The target was adenylosuccinate synthetase from Bilateria.

Target sequence: MLQASFYKGEDMKIGVTTNRKRRCGWLDLTLLKFTAMVNGYTSICLTKLDILDTLPKIQIGVGYRLNGKEIDYFPSTTSDLVKVEVIYETLDGWQSTTEGVRSLEKLPPNAKKYIQLIEEHLGVPVKWIGVGAGRESVITL

Starting binder sequence: EEEFEEEYFEEQIEEVIEEIEEELKEVIEALEEGDEEGAEEALEDLYETIIILMILLSNPNVAVIRL

The two are predicted to dock like this:
Amino acid sequence: MLQASFYKGEDMKIGVTTNRKRRCGWLDLTLLKFTAMVNGYTSICLTKLDILDTLPKIQIGVGYRLNGKEIDYFPSTTSDLVKVEVIYETLDGWQSTTEGVRSLEKLPPNAKKYIQLIEEHLGVPVKWIGVGAGRESVITL
Amino acid sequence: EEEFEEEYFEEQIEEVIEEIEEELKEVIEALEEGDEEGAEEALEDLYETIIILMILLSNPNVAVIRL
Repeated sequence: MLQASFYKGEDMKIGVTTNRKRRCGWLDLTLLKFTAMVNGYTSICLTKLDILDTLPKIQIGVGYRLNGKEIDYFPSTTSDLVKVEVIYETLDGWQSTTEGVRSLEKLPPNAKKYIQLIEEHLGVPVKWIGVGAGRESVITL
Repeated sequence: EEEFEEEYFEEQIEEVIEEIEEELKEVIEALEEGDEEGAEEALEDLYETIIILMILLSNPNVAVIRL
């Protein structure tokens, strides 16, 4: 399962109605590349893109630093894994709603850049994009 | 490796089903409180999650990234 959770640090809504808390953090492409390789994934379904709509800046993990050295692979031991520092790339947010968007061409330019970065790092296409608005809120590519 | 891949696919299914259950609970709670707007929002979330389950069931080699 390639699952990343984004936590809106100023917004407490997610944790109020359930006993289950999701781990929050920025998308980690180094981890995702590893799991995609191990599981042989050939495409991506990217869900809940709309959770990012209001952010002025969006970070995305593009590598790790381990013992002062930059690495672009997922460590093979737990002892190394707990020591890594995630290297982030910072992207401009789109600060606009994706509600009602039904095609890739109509997405805000910065949302398209976010998706493109994911595809480039993982080496597989994003084929479905969930924007969480209305009955047909999944863009199919 | 084959057993591991089957187990990981099942984990994706289980997580999506858990989300469906939580979203359905939200719909029911909103309706019981008379919160028509909240119920509509929860239904839209539920519908999206069901579509994602259908994508996952139809495409064994898809990675679901949940932001």

All structures and binding effects were predicted from modelled interfaces, and none was measured.

A63M seemed to enhance predicted affinity over the starting design. Position 63 lay in the binder's strand, whose backbone hydrogen-bonded to target S43 and C45. Alanine packed only against target Y41, whereas methionine, in a shifted pose, kept these contacts and also reached target L32 and A36. The longer nonpolar side chain probably filled hydrophobic space that alanine had left empty. This variant became the reference, the best design so far, on which further mutations were made and judged.

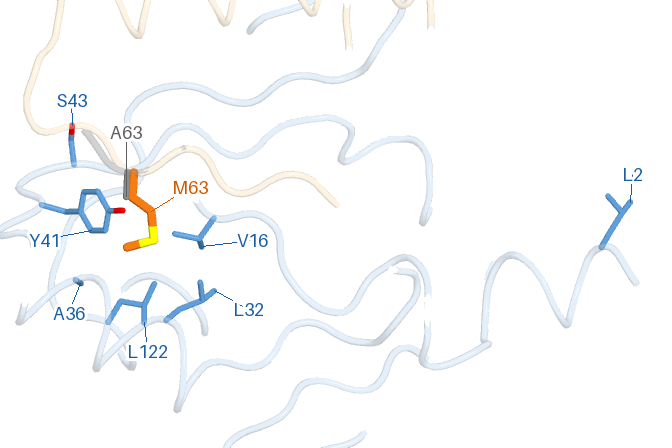
A63M near target L32, A36 and Y41, with the old side chain gray, the new one orange and target residues blue. Throughout, dashed lines are the polar contacts of just the one model drawn; only those that persist from model to model count as bonds in the text.

For E15L/I55W, the model indicated severely impaired binding, and the reference stayed. Binder E15, in the first helix, had no stable target contact, while I55, in the second, rested against target W128. The variant could not be placed reliably on the target. Tryptophan may have been too bulky beside W128, although the two mutations were not separated.

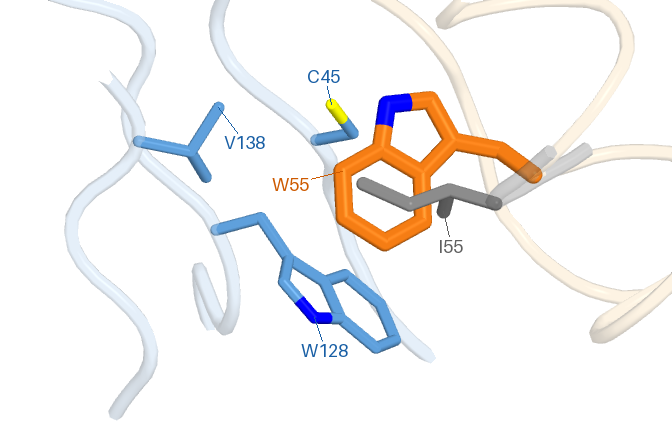
I55W with target C45, W128 and V138.

The Y47E/I55Y variant was dropped, as it was predicted to bind far worse. In the reference, these second-helix residues lay against target R135 and W128, respectively, but the variant yielded no dependable pose. Another large ring at position 55 suggested crowding again, though losing the aromatic side chain at 47 could also have contributed.

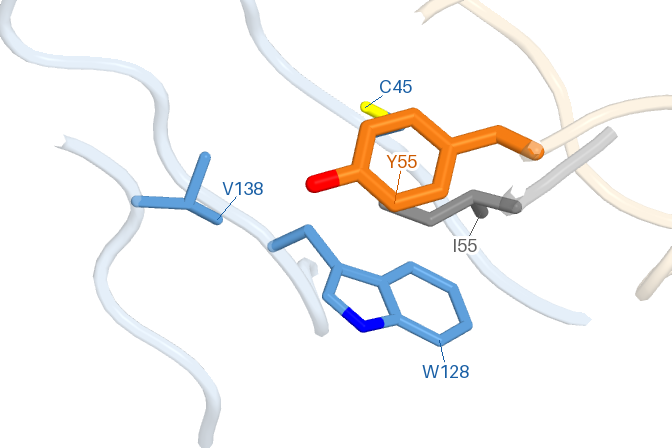
I55Y with target C45, W128 and V138.

N59H/L67Y rendered the binder less potent in predicted binding and was discarded. Loop position 59 touched target W128 with either side chain. More changed at the binder's C-terminus, where L67 had nestled among target L27, L46, K48, L49, L52 and Y114. Tyrosine reached target I51 and hydrogen-bonded to Y114, but lost L27, L46, K48 and a backbone hydrogen bond with T47. Elsewhere, binder I52 lost target C45. The rigid, polar-tipped ring probably fitted this largely hydrophobic pocket less well than leucine, though N59H could not be ruled out.

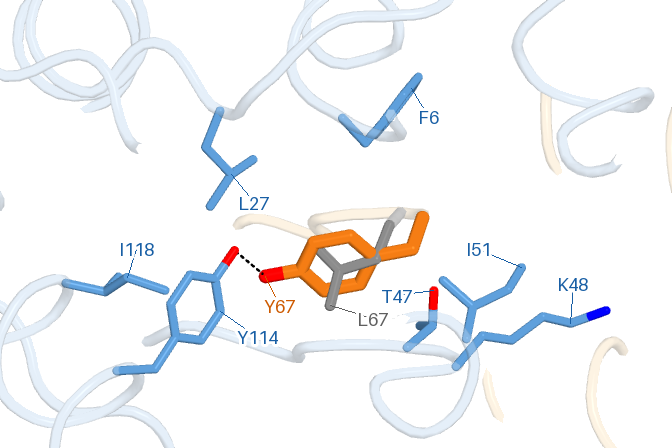
L67Y with target L27, T47, K48, I51 and Y114.

The E23D/V64T variant probably bound worse, according to the model, and was set aside. Binder E23, in the first helix, had formed a salt bridge with target K48, which the shorter aspartate did not maintain. In the strand, V64 had grazed target C45 and T47, and threonine grazed only C45. The pose shifted, with binder M63 gaining target T35 and binder I52 losing C45. Either the lost salt bridge or the more polar strand residue could have been responsible.

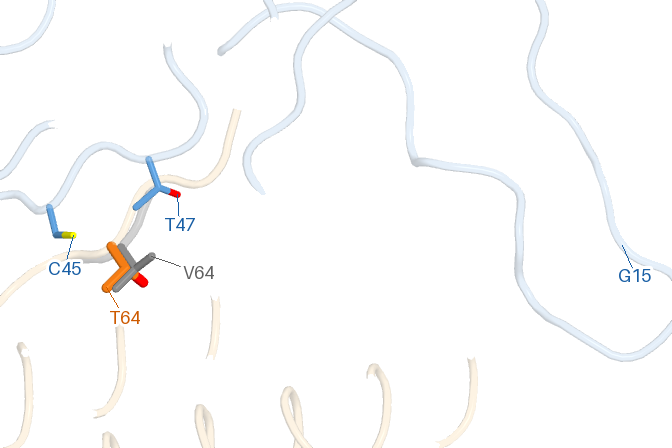
V64T with target G15, C45 and T47.

When E11Q/I55K was introduced into the reference, predicted binding was greatly weakened, and neither mutation was kept. Binder E11, in the first helix, had no lasting target contact to lose. Lysine at 55, however, put a charge where isoleucine had met the ring of target W128. Burying a charge is costly, which offered a likely explanation, but no trustworthy pose emerged to support it.

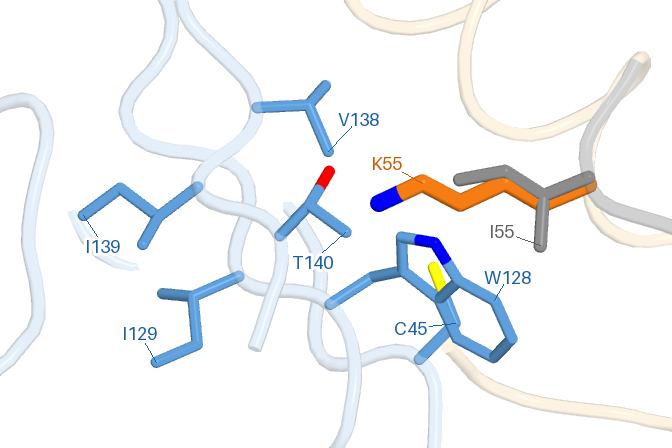
I55K laid onto the earlier design's pose, with target C45, W128 and V138.

E48N seemed to leave predicted affinity intact. Binder E48, in the second helix, had touched target G130 and sat near the like charge of D50. Asparagine removed that repulsion, hydrogen-bonded to the backbone of target G132 and contacted A133. Binder I52 meanwhile lost target C45, so gains and losses may have cancelled. The reference was unchanged.

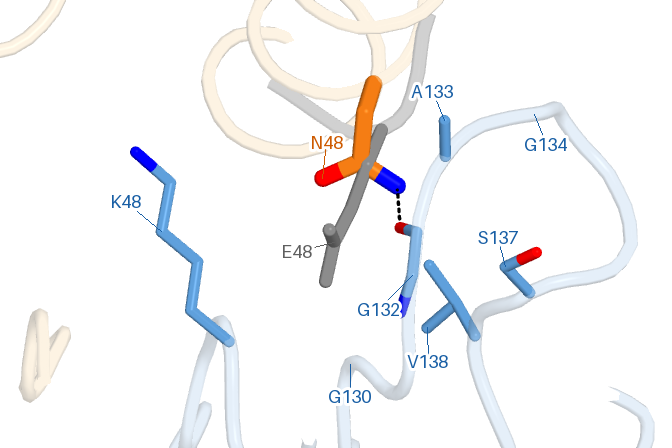
E48N with target G130, G132 and A133.

For Y8N, the model indicated improved binding, and this variant became the reference. Tyrosine, in the binder's N-terminal loop, had leaned on target N39, while asparagine only brushed N39 and Y41. As the pose shifted, binder M63 gained target T35 and binder I52 lost target C45. The local contacts did not explain the gain, though a smaller residue may have let the binder settle differently.

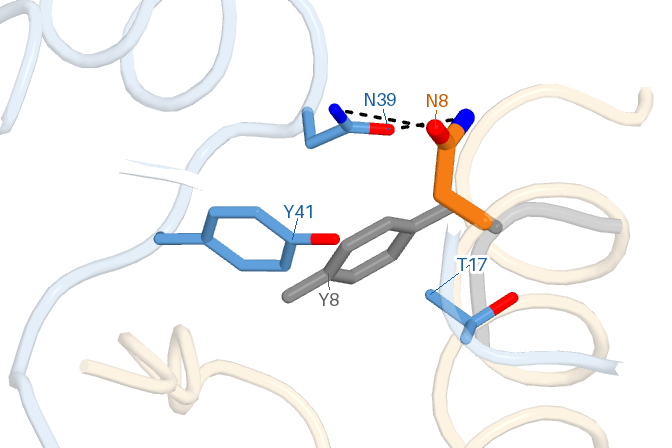
Y8N with target T17, N39 and Y41.

The E15A variant brought no predicted gain or loss and was not kept. Neither glutamate nor alanine at this first-helix position engaged the target consistently, so trimming the side chain apparently removed nothing the interface used.

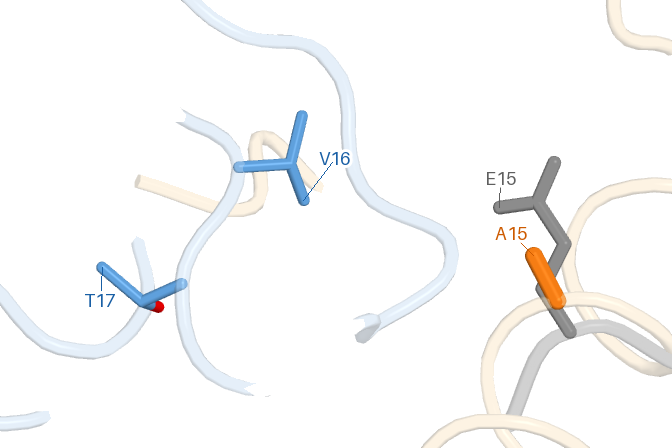
E15A with target V16 and T17.

E18D/I52E made the binder less potent in modelled binding and was rejected. In the first helix, aspartate at 18 picked up target V16, where glutamate had had no regular partner. In the second, glutamate at 52 kept isoleucine's contact with target T47 and added a hydrogen bond to it. The pose moved, and binder M63 traded target T35 for I44. One plausible reading was that the new hydrogen bond could not repay the cost of partly burying a carboxylate, although I52E was not tested alone.

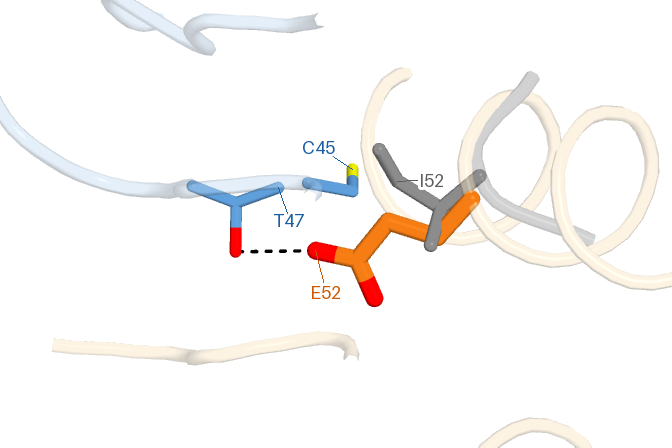
I52E with target C45 and T47.

The E48M variant was predicted to bind about equally well, so the reference stood. In the current pose, binder E48 only skimmed target K48, the G130 to G134 stretch and S137. Methionine settled against target A133, S137 and V138 as the pose shifted. Closer nonpolar contact at this position was apparently not enough to help.

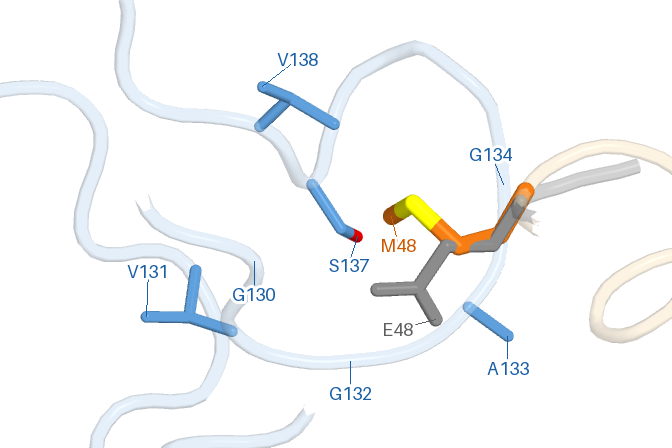
E48M with target A133, S137 and V138.

When E44V was introduced into the reference, predicted binding was essentially unchanged, and the mutation was left out. Both side chains at this second-helix position touched target A133, suggesting that the charge was dispensable. Binder Y47 lost target G134 and binder I51 lost target R135, at no evident net cost.

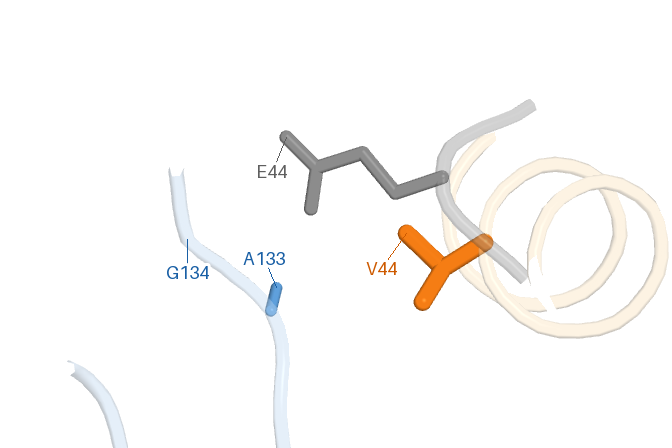
E44V with target A133 and G134.

E48N/M54E seemed to enhance predicted affinity, and both second-helix mutations entered the reference. In place of glutamate's glancing contacts, N48 hydrogen-bonded to the backbone of target G132 and G134 and lay against A133 and G134. An amide suits such a glycine-rich loop, where backbone groups are accessible. Position 54 had no persistent target contact before or after. In the shifted pose, binder E44 gained target G134, binder Y47 lost it, and binder E19 lost a salt bridge with target R22. The hydrogen bonds were an appealing explanation, but E48N alone had been neutral before Y8N, so the gain may have depended on M54E or on the changed background.

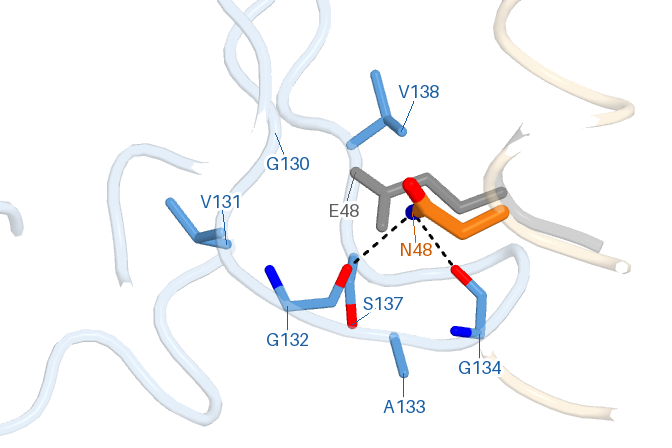
E48N with target G132, A133 and G134.

For N8Y/I55M, the model indicated sharply impaired binding, and the reference was retained. Binder N8 had lightly touched target N39 and Y41, and binder I55 had fitted against target C45 and W128. The variant had no credible pose. Restoring tyrosine undid an earlier gain, but designs with Y8 had docked before, so suspicion fell mainly on I55M. Since methionine is also hydrophobic, the site may have required isoleucine's compact, branched shape.

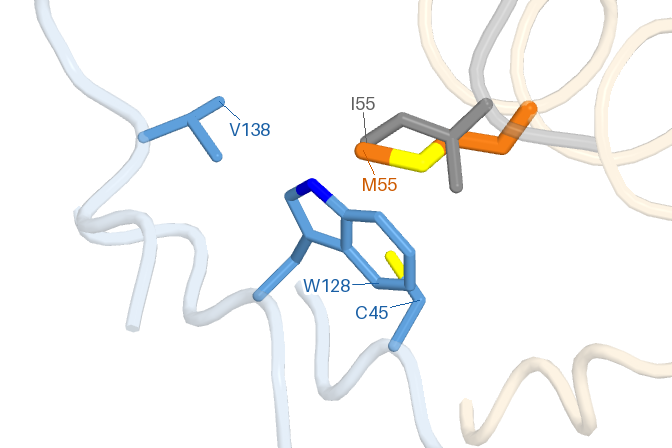
I55M with target C45, W128 and V138.

The E41R/I51V variant was a keeper, predicted to bind better, and became the reference. Both positions lay in the second helix. Position 41 made no sustained target contact with either charge, and valine at 51 preserved isoleucine's contacts with target R135 and V138. Next door, binder I52 regained target C45. The smaller valine may have let the helix sit closer, or the charge reversal may have acted at a distance, but the pair did not reveal which mattered.

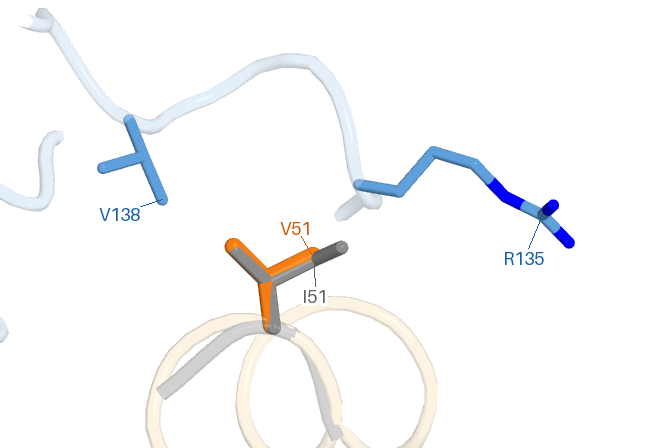
I51V with target R135 and V138.

D45L/N61R left the binder neither more nor less potent in predicted binding and was not carried forward. Leucine at 45, in the second helix, firmed up a faint contact with target A133, and binder F9 gained target Y41. At loop position 61, arginine kept asparagine's packing and backbone hydrogen bond with target T42. A bond between backbones needs no particular side chain, which probably explained the tolerance there.

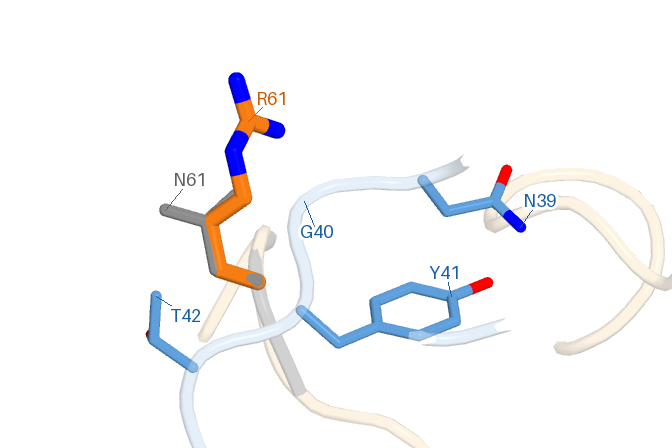
N61R with target N39, G40, Y41 and T42.

The V62A variant probably bound about as well as the reference, by the model's estimate, and was not adopted. Valine in the binder's strand had contacted target I44, C45 and W128, while alanine retained only W128. Binder I55 and N61 also lost packing with target C45 and T42, respectively, and binder Q12 gained target Y41. The contacts did not make clear why these losses cost so little.

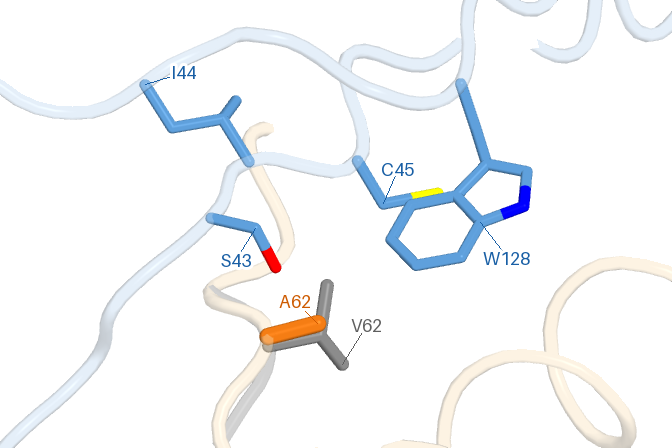
V62A with target I44, C45 and W128.

When E22D was introduced, computed binding stayed essentially the same, and so did the reference. This first-helix mutation shortened the side chain and preserved its charge, and neither residue held a steady contact with the target.

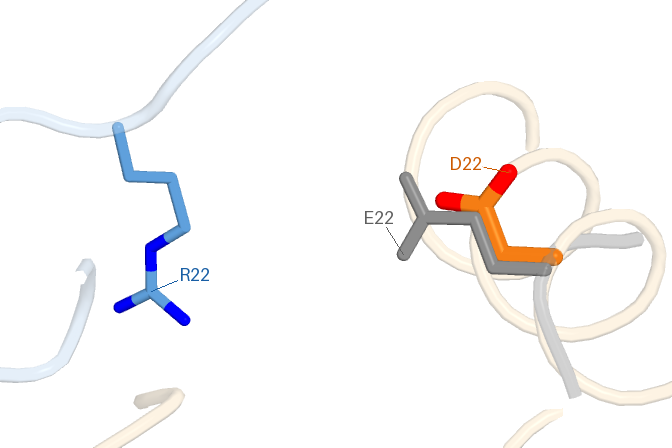
E22D with target R22.

Y47Q seemed to leave predicted affinity intact and was not kept. Glutamine in the second helix lay against target R135 as tyrosine had, although binder E44 lost target G134 and binder L67 lost target L27. The aromatic ring thus appeared unnecessary, which added to the suspicion on I55Y in the earlier Y47E/I55Y variant.

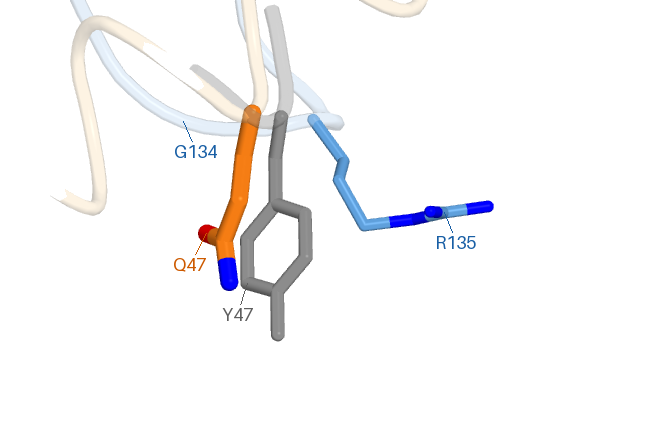
Y47Q with target G134 and R135.

The best design overall was Y8N/E41R/E48N/I51V/M54E/A63M. It was predicted to bind far better than the starting design, and its interface was modelled with confidence.

Final binder sequence: EEEFEEENFEEQIEEVIEEIEEELKEVIEALEEGDEEGAERALEDLYNTIVILEILLSNPNVMVIRL

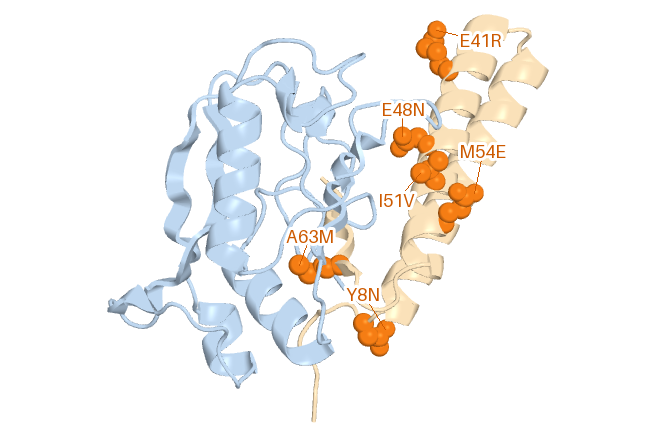
The final complex, with the target pale blue, the binder pale orange and side chains that differ from the start shown as orange spheres.

Against this target, the predictions favored a binder whose C-terminal segment paired backbone to backbone with target T42, S43, C45 and T47, through binder positions 61, 63 and 65. Nonpolar side chains completed that anchor: a long methionine at 63 reaching target L32, A36 and Y41, isoleucine at 65 against target L27, L32, I44 and L46, and leucine at 67 in the target's leucine-rich pocket.

On the binder's second helix, the predictions favored isoleucine at 55 against target C45 and W128, isoleucine at 52 against C45 and T47, and a small branched residue at 51 against R135 and V138. Asparagine at 48 supplied hydrogen bonds to the target's glycine-rich loop. Binder N48 and V51 brought gains only alongside E54 and R41, respectively, while asparagine was preferred to tyrosine at position 8 in its own right. Binder positions 22, 44, 45, 61 and 62 tolerated the mutations tried without benefit, as did 15 with alanine and 47 with glutamine.

The clearest thing to avoid was replacing binder I55, since every variant with an aromatic, charged or flexible residue there was predicted to bind far worse, though each carried a second mutation. Less firmly, the paired variants also argued against a charge at binder position 52, tyrosine at 67, and shortening E23 while making position 64 polar.